Fitting a minibinder to an arginine-rich face of ribonuclease VapC

A protein surface that mixes arginines with nonpolar side chains poses two chemical problems at once. Its charged groups need water or polar partners, while its nonpolar groups favor being covered, and a binder must accommodate both within a small area. The site considered here, on ribonuclease VapC from Myxococcota, is of this kind, and the binder is a helical miniprotein of 85 residues.

The target sequence is MIWFLDASAITKRYVEEPGSPAVRRLFSPRVRRAASALSLVEVPAAVFRRARGGDLAEEAAERIADRVPVDLESGEVVEPRSAVLALAAELVARRPLRGYDAVQLASALRLARETRFALTFVCADRNLCRIARTEGIRALRV

The starting binder sequence is HKFKEMNEEEKIAEVENLFDAIEFVIELAYNSDDPEDKAASIEDAEEFLDEAKSIDIKDEKIRKKFEKRAKKLGKIIKKLKKENQ

Predicted starting complex, target first:
């Protein structure tokens, strides 16, 4: 099984929220992880938003941002190339998705079609998880 | 050939991953304060358990170990369902 983590799920590794212990288990060495390369931007953006909101110090946010590429590189990183972007464009045409959510879901769907392993999509957003299930992949909400 | 066919080693790893998935959603269910989300997590756990049981493992020692773990996880899921009613 491959665990594809949306940026909203990855963020819980670094910022304590409901579901953070479960997400941290998915970063153990035996877990086969995947993420979109878009998460290299989205996760730091979420962390810095939390710092501006007073949830953590700016210096802590900077340390987390430095760690994110290292942590994601230990798994598979799916680049949003033309096939992913084409599928994301189709998804936004037929589903109420933000552009970033569509790229995340398209990355997971493309990876699921290209691997012999079953894929589980993990996200914090109820709407994205429901849409992922409708598109034919297993989705878990953290 | 079919893309989803697995050899014995891959089947063993997939069952282990499904058990880890069951433990993951059990944790989500315990920590949820929304009955609808908790019910969804319990349903996912049941589906993962059924999926794990459907994978045929030829190695008798490993199969018996997995059957024992599946029974243990099944009891936990049943307890969660009762507590959520």
């Amino acid at each position: 099984m491959i665990w594809f983590l949306d940026a909203s799920a990855i963020t819980k590794r670094y910022v304590e929220e409901p579901g953070s212990p479960a997400v941290r288990r998915l970063f153990s060495p035996r877990v086969r992880r995947a993420a979109s390369a878009l998460s290299l931007v989205e996760v730091p953006a979420a962390v810095f938003r939390r710092a501006r909101g007073g949830d953590l110090a700016e210096e802590a946010a900077e340390r987390i941002a430095d760690r994110v590429p290292v942590d994601l590189e230990s798994g598979e990183v799916v680049e949003p190339r033309s096939a992913v972007l084409a599928l994301a464009a189709e998804l936004v045409a037929r589903r109420p998705l933000r552009g970033y959510d569509a790229v995340q879901l398209a990355s997971a769907l493309r990876l699921a079609r290209e691997t012999r392993f079953a894929l589980t999509f993990v996200c914090a957003d109820r709407n994205l998880c429901r849409i992922a299930r409708t598109e034919g992949i297993r989705a878990l909400r953290v | 050939h079919k893309f989803k066919e697995m050899n014995e080693e891959e089947k063993i790893a997939e069952v282990e991953n499904l058990f880890d998935a069951i433990e993951f959603v059990i944790e989500l269910a315990y920590n949820s304060d929304d009955p609808e989300d908790k019910a969804a997590s319990i349903e996912d756990a049941e589906e993962f358990l059924d999926e794990a049981k459907s994978i045929d493992i030829k190695d008798e020692k490993i199969r018996k170990k997995f059957e024992k773990r599946a029974k243990k996880l099944g009891k936990i899921i049943k307890k969660l369902k009762k507590e959520n009613q």

All structures are models, and every statement about binding is a prediction drawn from the modelled interface, with nothing measured. At the outset, the binder's first helix lies across target M1, W3, L26 and L140, while acidic residues along its first two helices pair with the surrounding arginines. Each round makes one or two mutations in the best design so far and is judged against that design.

In the first round, E51->I in the binder's second helix makes the modelled interaction stronger. The glutamate forms a salt bridge with target R138, whereas the isoleucine has no lasting partner. Elsewhere, binder E14 gains contacts with target R32 and F117 and binder L28 meets target L140, but the salt bridges from binder D37 to target R126 and from binder D44 to target R133 disappear. These exchanges do not clearly explain the gain. I51 is carried forward.

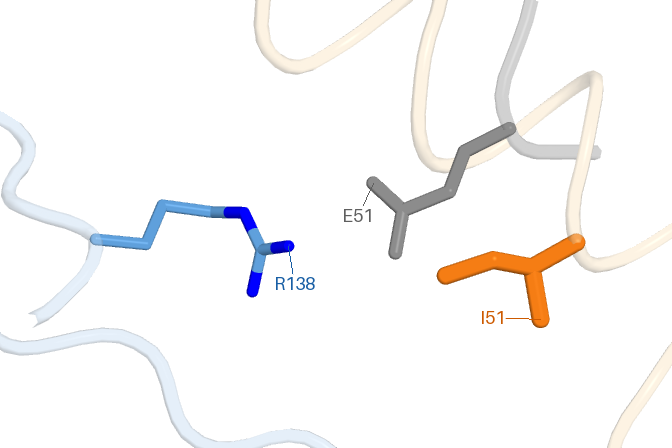
E51->I is shown with target R138, with the old side chain in gray, the new one in orange and the target residue in blue. Only one of the repeated predictions is pictured each time, with dashes for its possible hydrogen bonds; the discussion ignores those that don't recur across predictions.

The second round combines K2->R and D34->L, both in binder loops, and is predicted to be very harmful. The arginine only grazes target R116, where the lysine had no stable contact. The leucine gives up the aspartate's salt bridge to target R126. Losing a charge pair while bringing another positive group toward an arginine plausibly costs binding, though the two effects cannot be separated.

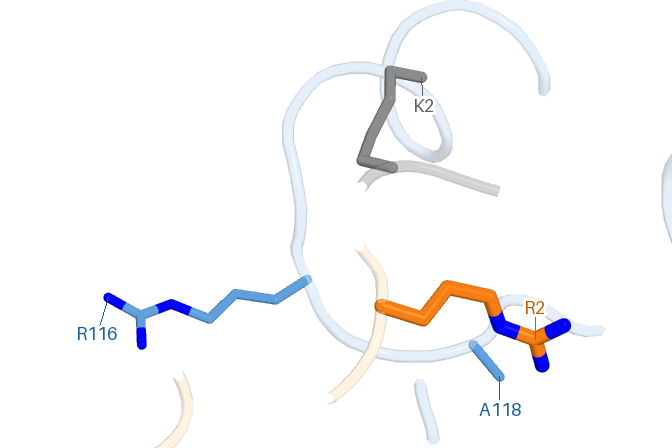
K2->R is shown with target R116 and A118, with the old binder laid onto the new pose.

With E5->D and S41->T, the modelled interaction gets much stronger. In the opening loop, D5 just reaches target R116, which the glutamate did not steadily touch. In the second helix, T41 rests against target L140, which the serine only brushed, and its extra methyl group suits such a nonpolar neighbor. Binder M6, N17 and A40 also gain contacts with target R116, R30 and R133, respectively. The credit belongs to the pair, and both mutations are kept.

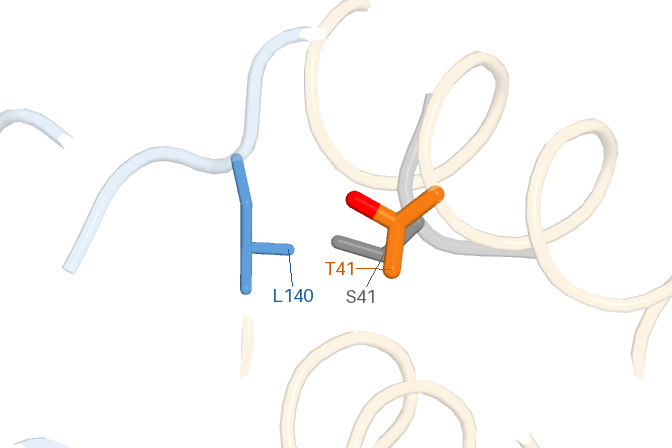
S41->T is shown beside target L140.

Round four places A13->Q and E27->Y in the first helix, and predicted binding falls sharply. Position 13 skims target R30 with either side chain. The tyrosine lies against target A22 and R25 but forfeits the glutamate's salt bridge to R25, and binder E36 loses its pairing with target R130. A ring may be a poor substitute for a negative charge here, although the glutamine could contribute to the loss.

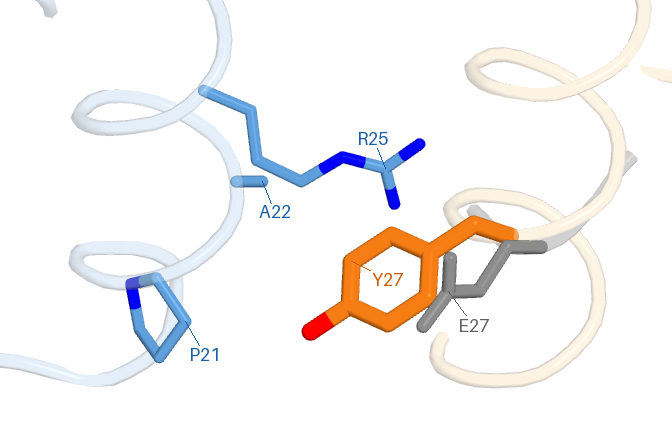
E27->Y is shown with target P21, A22 and R25.

F24->V, made alone in the first helix, leaves the modelled interaction much weaker. The phenylalanine spans target W3, A22, R25, L26 and L140. Valine retains A22, R25 and L26 but no longer reaches W3 or L140, and new contacts from binder L28 to target A22 and V142 do not compensate. The likely reason is that this patch needs a large nonpolar side chain to cover it.

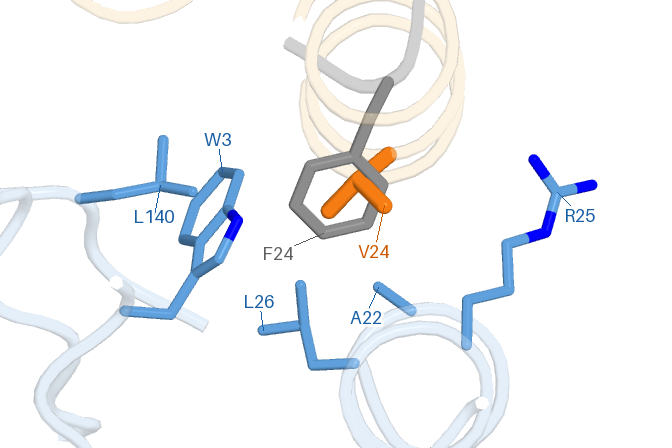
F24->V is shown among target W3, A22, R25, L26 and L140.

The sixth round, F3->V with D37->Y, is predicted to do considerable harm. Loop position 3 stays in marginal contact with target R116. In the second helix, D37 forms salt bridges with target R133 and R141. Tyrosine still lies against R141 and hydrogen-bonds to its backbone, but offers neither arginine a countercharge. That is the more visible loss, though the valine's share is unknown.

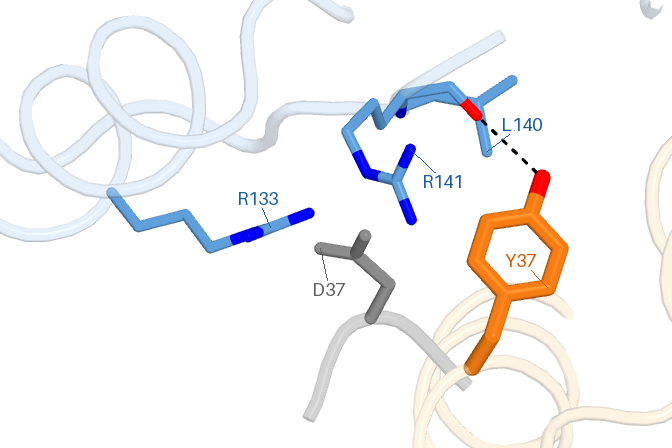
D37->Y is shown with target R133, L140 and R141.

Pairing D20->K with T41->Y weakens the modelled interaction. In the first helix, the aspartate's salt bridge to target R30 gives way to a lysine near that same positive charge. Y41 keeps the contact with target L140 and adds a hydrogen bond to the backbone of target R141, while binder V25 loses touch with L140. Repulsion is a reasonable explanation, but the bulk of the tyrosine may matter too.

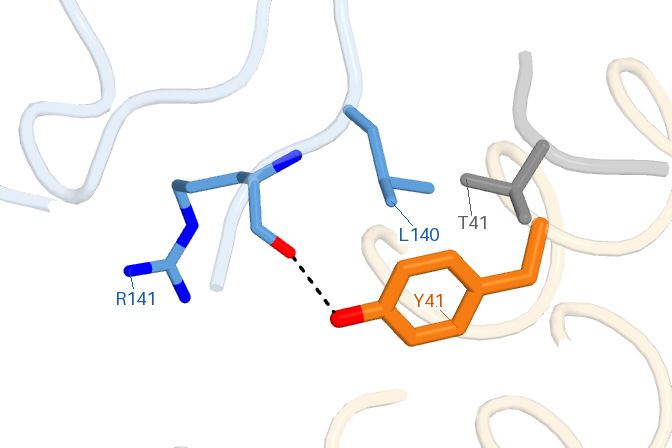
T41->Y is shown with target L140 and R141.

In round eight, F24->Y and E47->F are together predicted to be harmful. Y24 preserves the phenylalanine's contacts and adds a hydrogen bond to the backbone of target A22. In the second helix, F47 leans on target R138 where the glutamate made a salt bridge. The cost could come from the missing charge, from placing a hydroxyl in a largely nonpolar patch, or from both.

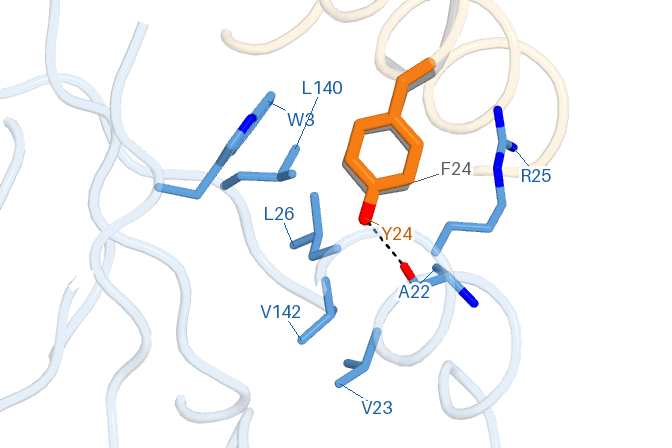
F24->Y is shown among target W3, A22, V23, R25, L26, L140 and V142.

T41->W by itself is predicted to be severely harmful. Threonine sits against target L140, but with tryptophan the complex cannot be modelled with confidence, so no new contacts can be described. The indole is probably too large for the space, a reading consistent with the earlier setback involving tyrosine here.

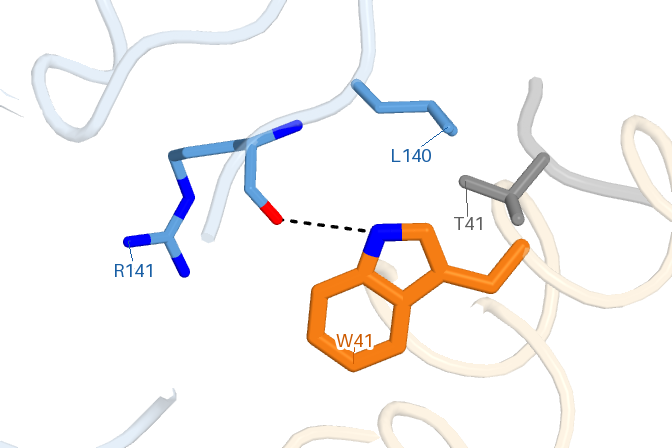
T41->W is shown with target L140 and R141 in an uncertain pose.

The tenth round lengthens two acidic side chains, D5->E and D44->E, and the modelled interaction gets far weaker. Position 5 loses its faint contact with target R116. In the second helix, E44 touches target L140 as well as the aspartate's partner, R138, while binder V25 and D37 lose their packing against target L140 and R141, respectively. The longer side chain may disturb its neighbors, but this round also undoes half of an earlier favorable pair.

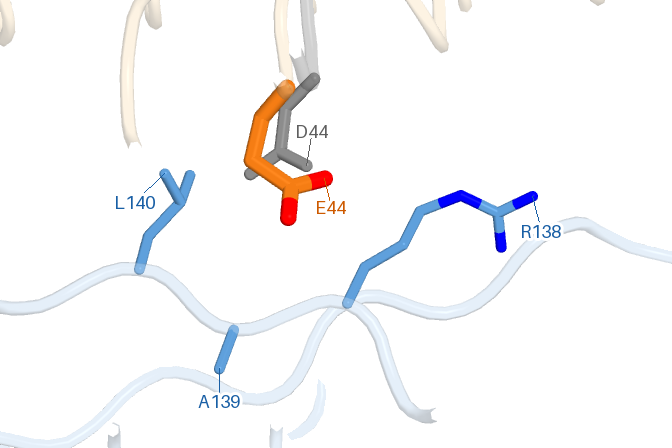
D44->E is shown with target R138, A139 and L140.

The single mutation F48->Y in the second helix strengthens the modelled interaction. The ring keeps its place against target M1, W3 and R138, and the new hydroxyl forms a hydrogen bond with target T120. Adding a polar partner without sacrificing packing probably accounts for the gain. Binder N17 loses its hydrogen bond to target R30 here, as in several unfavorable rounds, so that bond seems dispensable. Y48 joins the best design so far.

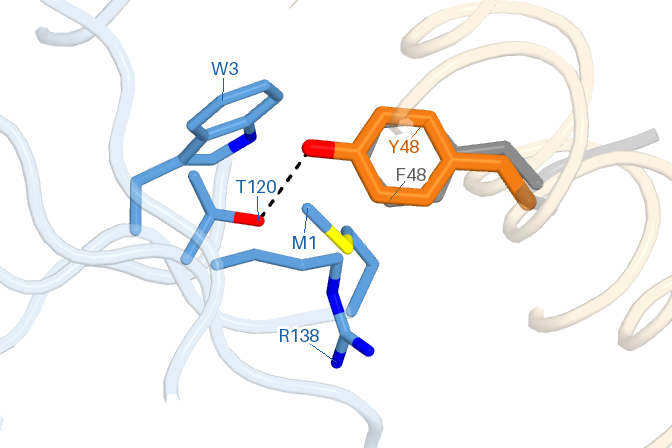
F48->Y is shown with target M1, W3, T120 and R138.

Round twelve introduces L18->F and E36->K, with a large predicted loss. In the first helix, F18 keeps the leucine's contact with target M1 and extends to target A118. In the second, K36 finds no regular partner where the glutamate paired with target R130, and binder D34 loses its salt bridge to target R141. Reversing a charge near these arginines is a likely cause, though crowding by the ring cannot be excluded.

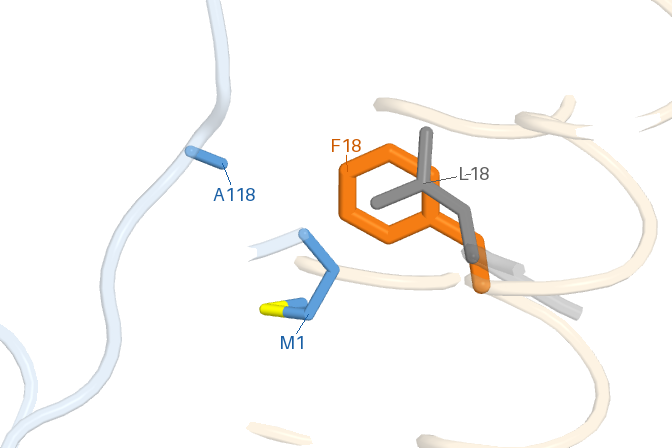
L18->F is shown with target M1 and A118.

F3->Y is predicted to be harmless, leaving the interaction essentially unchanged. Either ring makes only glancing contact with target R116 from the opening loop, and the hydroxyl finds no evident partner. The mutation is not adopted in this round.

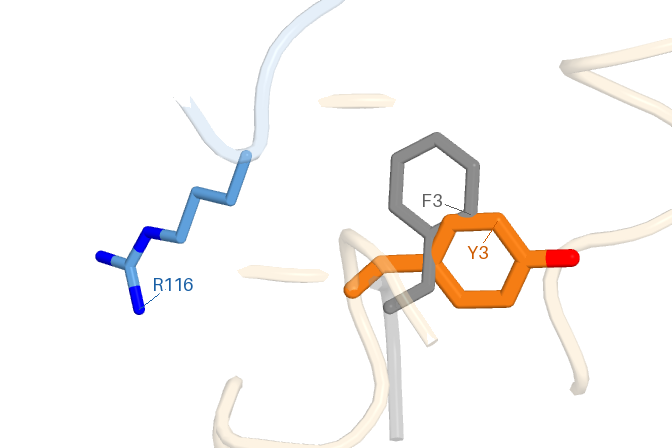
F3->Y is shown beside target R116.

When F3->Y is combined with L28->V, the modelled interaction gets stronger. Y3 lightly touches target R116 and A118. In the first helix, V28 keeps the leucine's contact with target L140 and lets go of target A22. Since the tyrosine alone makes little difference, the valine is the likelier source of the gain, perhaps because a shorter side chain fits more easily, although the contacts do not establish this. Both mutations are carried forward.

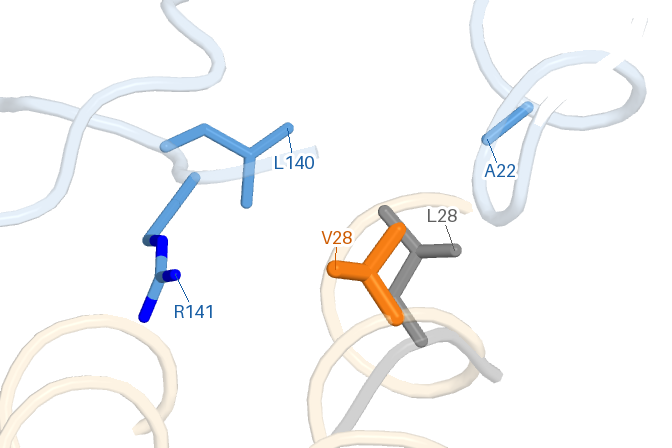
L28->V is shown with target A22, L140 and R141.

In round fifteen, E14->Y with F24->V makes the modelled interaction much weaker. From the first helix, E14 hydrogen-bonds to the backbone of target M1, pairs with target R32 and rests on target F117. Tyrosine lies against M1 and F117 and bonds to the backbone of target A118, but loses both original polar links. V24, meanwhile, falls short of target A22 and L140. Given its earlier effect alone, the valine could explain much of the decline.

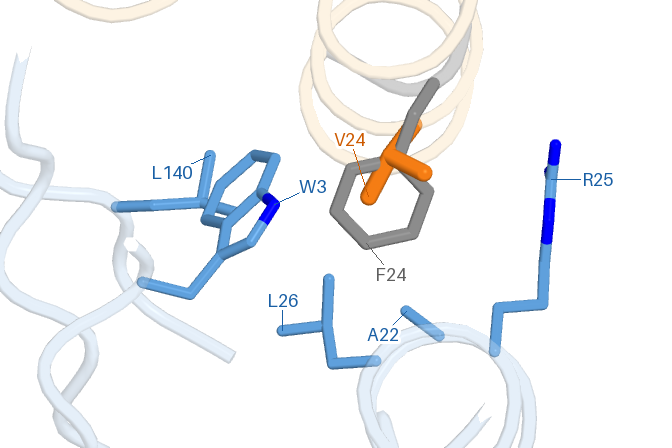
F24->V is shown with target W3, A22, R25, L26 and L140.

N17->Q in the first helix leaves predicted binding about where it was. The asparagine is only loosely in touch with target M1, R30 and R32. Glutamine reaches the backbone of R30 with a hydrogen bond, but binder D20 loses its salt bridge to that arginine. The changes may offset each other, and N17 stays.

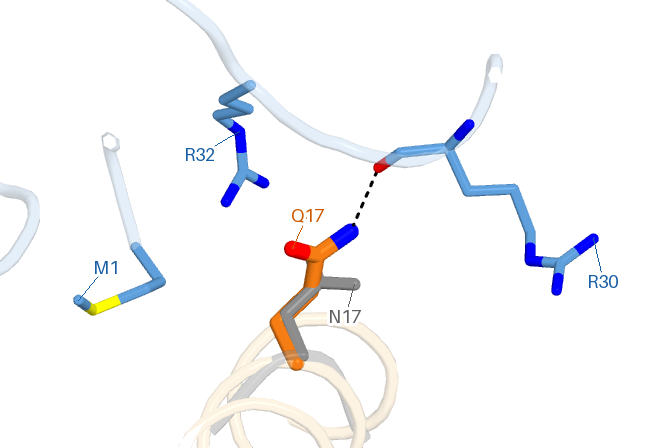
N17->Q is shown with target M1, R30 and R32.

The mutation Y48->Q is predicted to be harmful. Glutamine retains contact with target M1 but loses the tyrosine's packing on target R138 and its hydrogen bond to target T120, while binder V25 slips off target L140. Polarity alone appears insufficient here, since the ring both supplies surface and positions the hydroxyl.

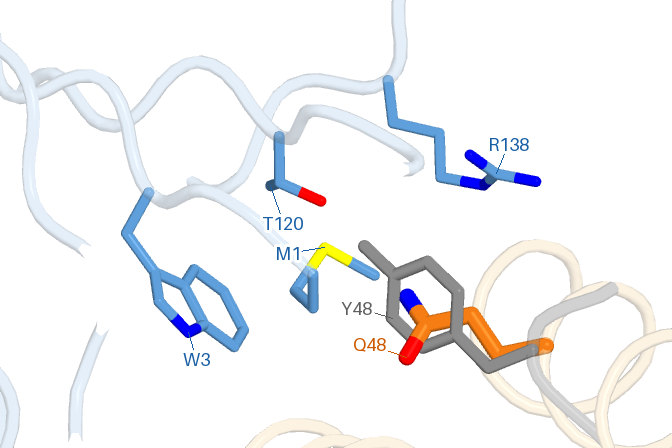
Y48->Q is shown with target M1, W3, T120 and R138.

With E14->N, the modelled interaction weakens. The shorter, neutral side chain still touches target F117 but loses the salt bridge to target R32 and the hydrogen bond to the backbone of target M1. Binder N17 takes over the latter, apparently without making up the difference. This suggests that the glutamate's charge, its reach or both matter.

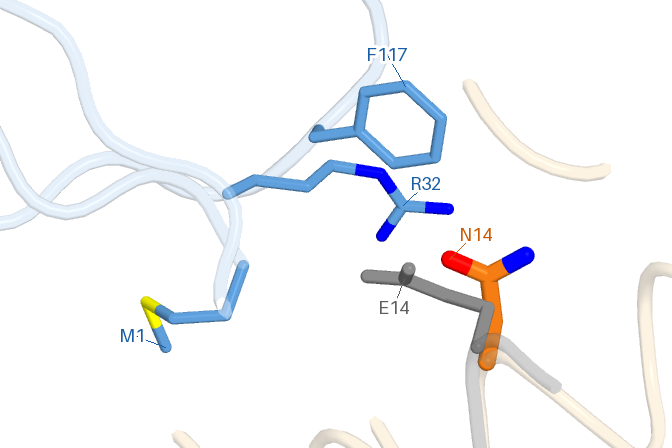
E14->N is shown with target M1, R32 and F117.

K65->E, in the binder's third helix, is predicted to make no appreciable difference. Neither side chain has a persistent contact with the target, although binder K2 gains a hydrogen bond to the backbone of target T115. Negative charge this far from the interface seems to offer little, and K65 is retained.

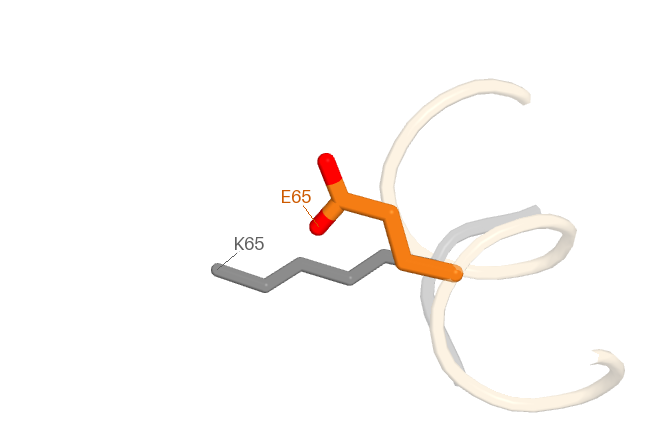
K65->E is shown with no target residue close enough to be drawn.

The best design overall comes from round fourteen and carries F3->Y, E5->D, L28->V, S41->T, F48->Y and E51->I. Its interface is modelled with confidence, and it is predicted to bind much more strongly than the starting design.

Its sequence is HKYKDMNEEEKIAEVENLFDAIEFVIEVAYNSDDPEDKAATIEDAEEYLDIAKSIDIKDEKIRKKFEKRAKKLGKIIKKLKKENQ

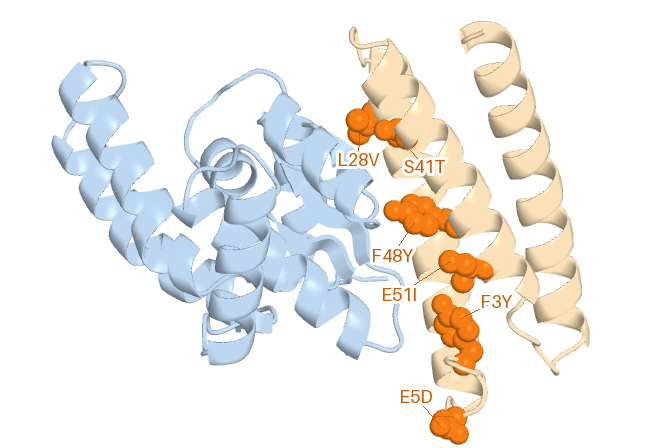
The final complex is shown with the target in pale blue, the binder in pale orange and the side chains that differ from the start as orange spheres.

For this target, the predictions favor a closely fitted nonpolar center with an acidic border. Binder position 24 calls for a large nonpolar ring, with phenylalanine covering target W3, L26 and L140. Position 48 favors tyrosine, which lies against target M1 and R138 and hydrogen-bonds to target T120. Around target L140, compact side chains are preferred, as in binder V25, V28 and T41, while binder L18 and A21 cover target M1 and W3.

At the border, the clearest case is glutamate at binder position 14, facing target R32 and the backbone of M1. The predictions also favor keeping binder D20 near target R30, E27 near R25, D34 and E36 near R126, D37 between R133 and R141, and E47 near R138, although that evidence comes from paired mutations. Not every salt bridge is needed, as position 51 shows. The changes to avoid are shrinking the rings at 24 and 48, putting a bulky aromatic at 41, and replacing these border acids with positive or uncharged side chains.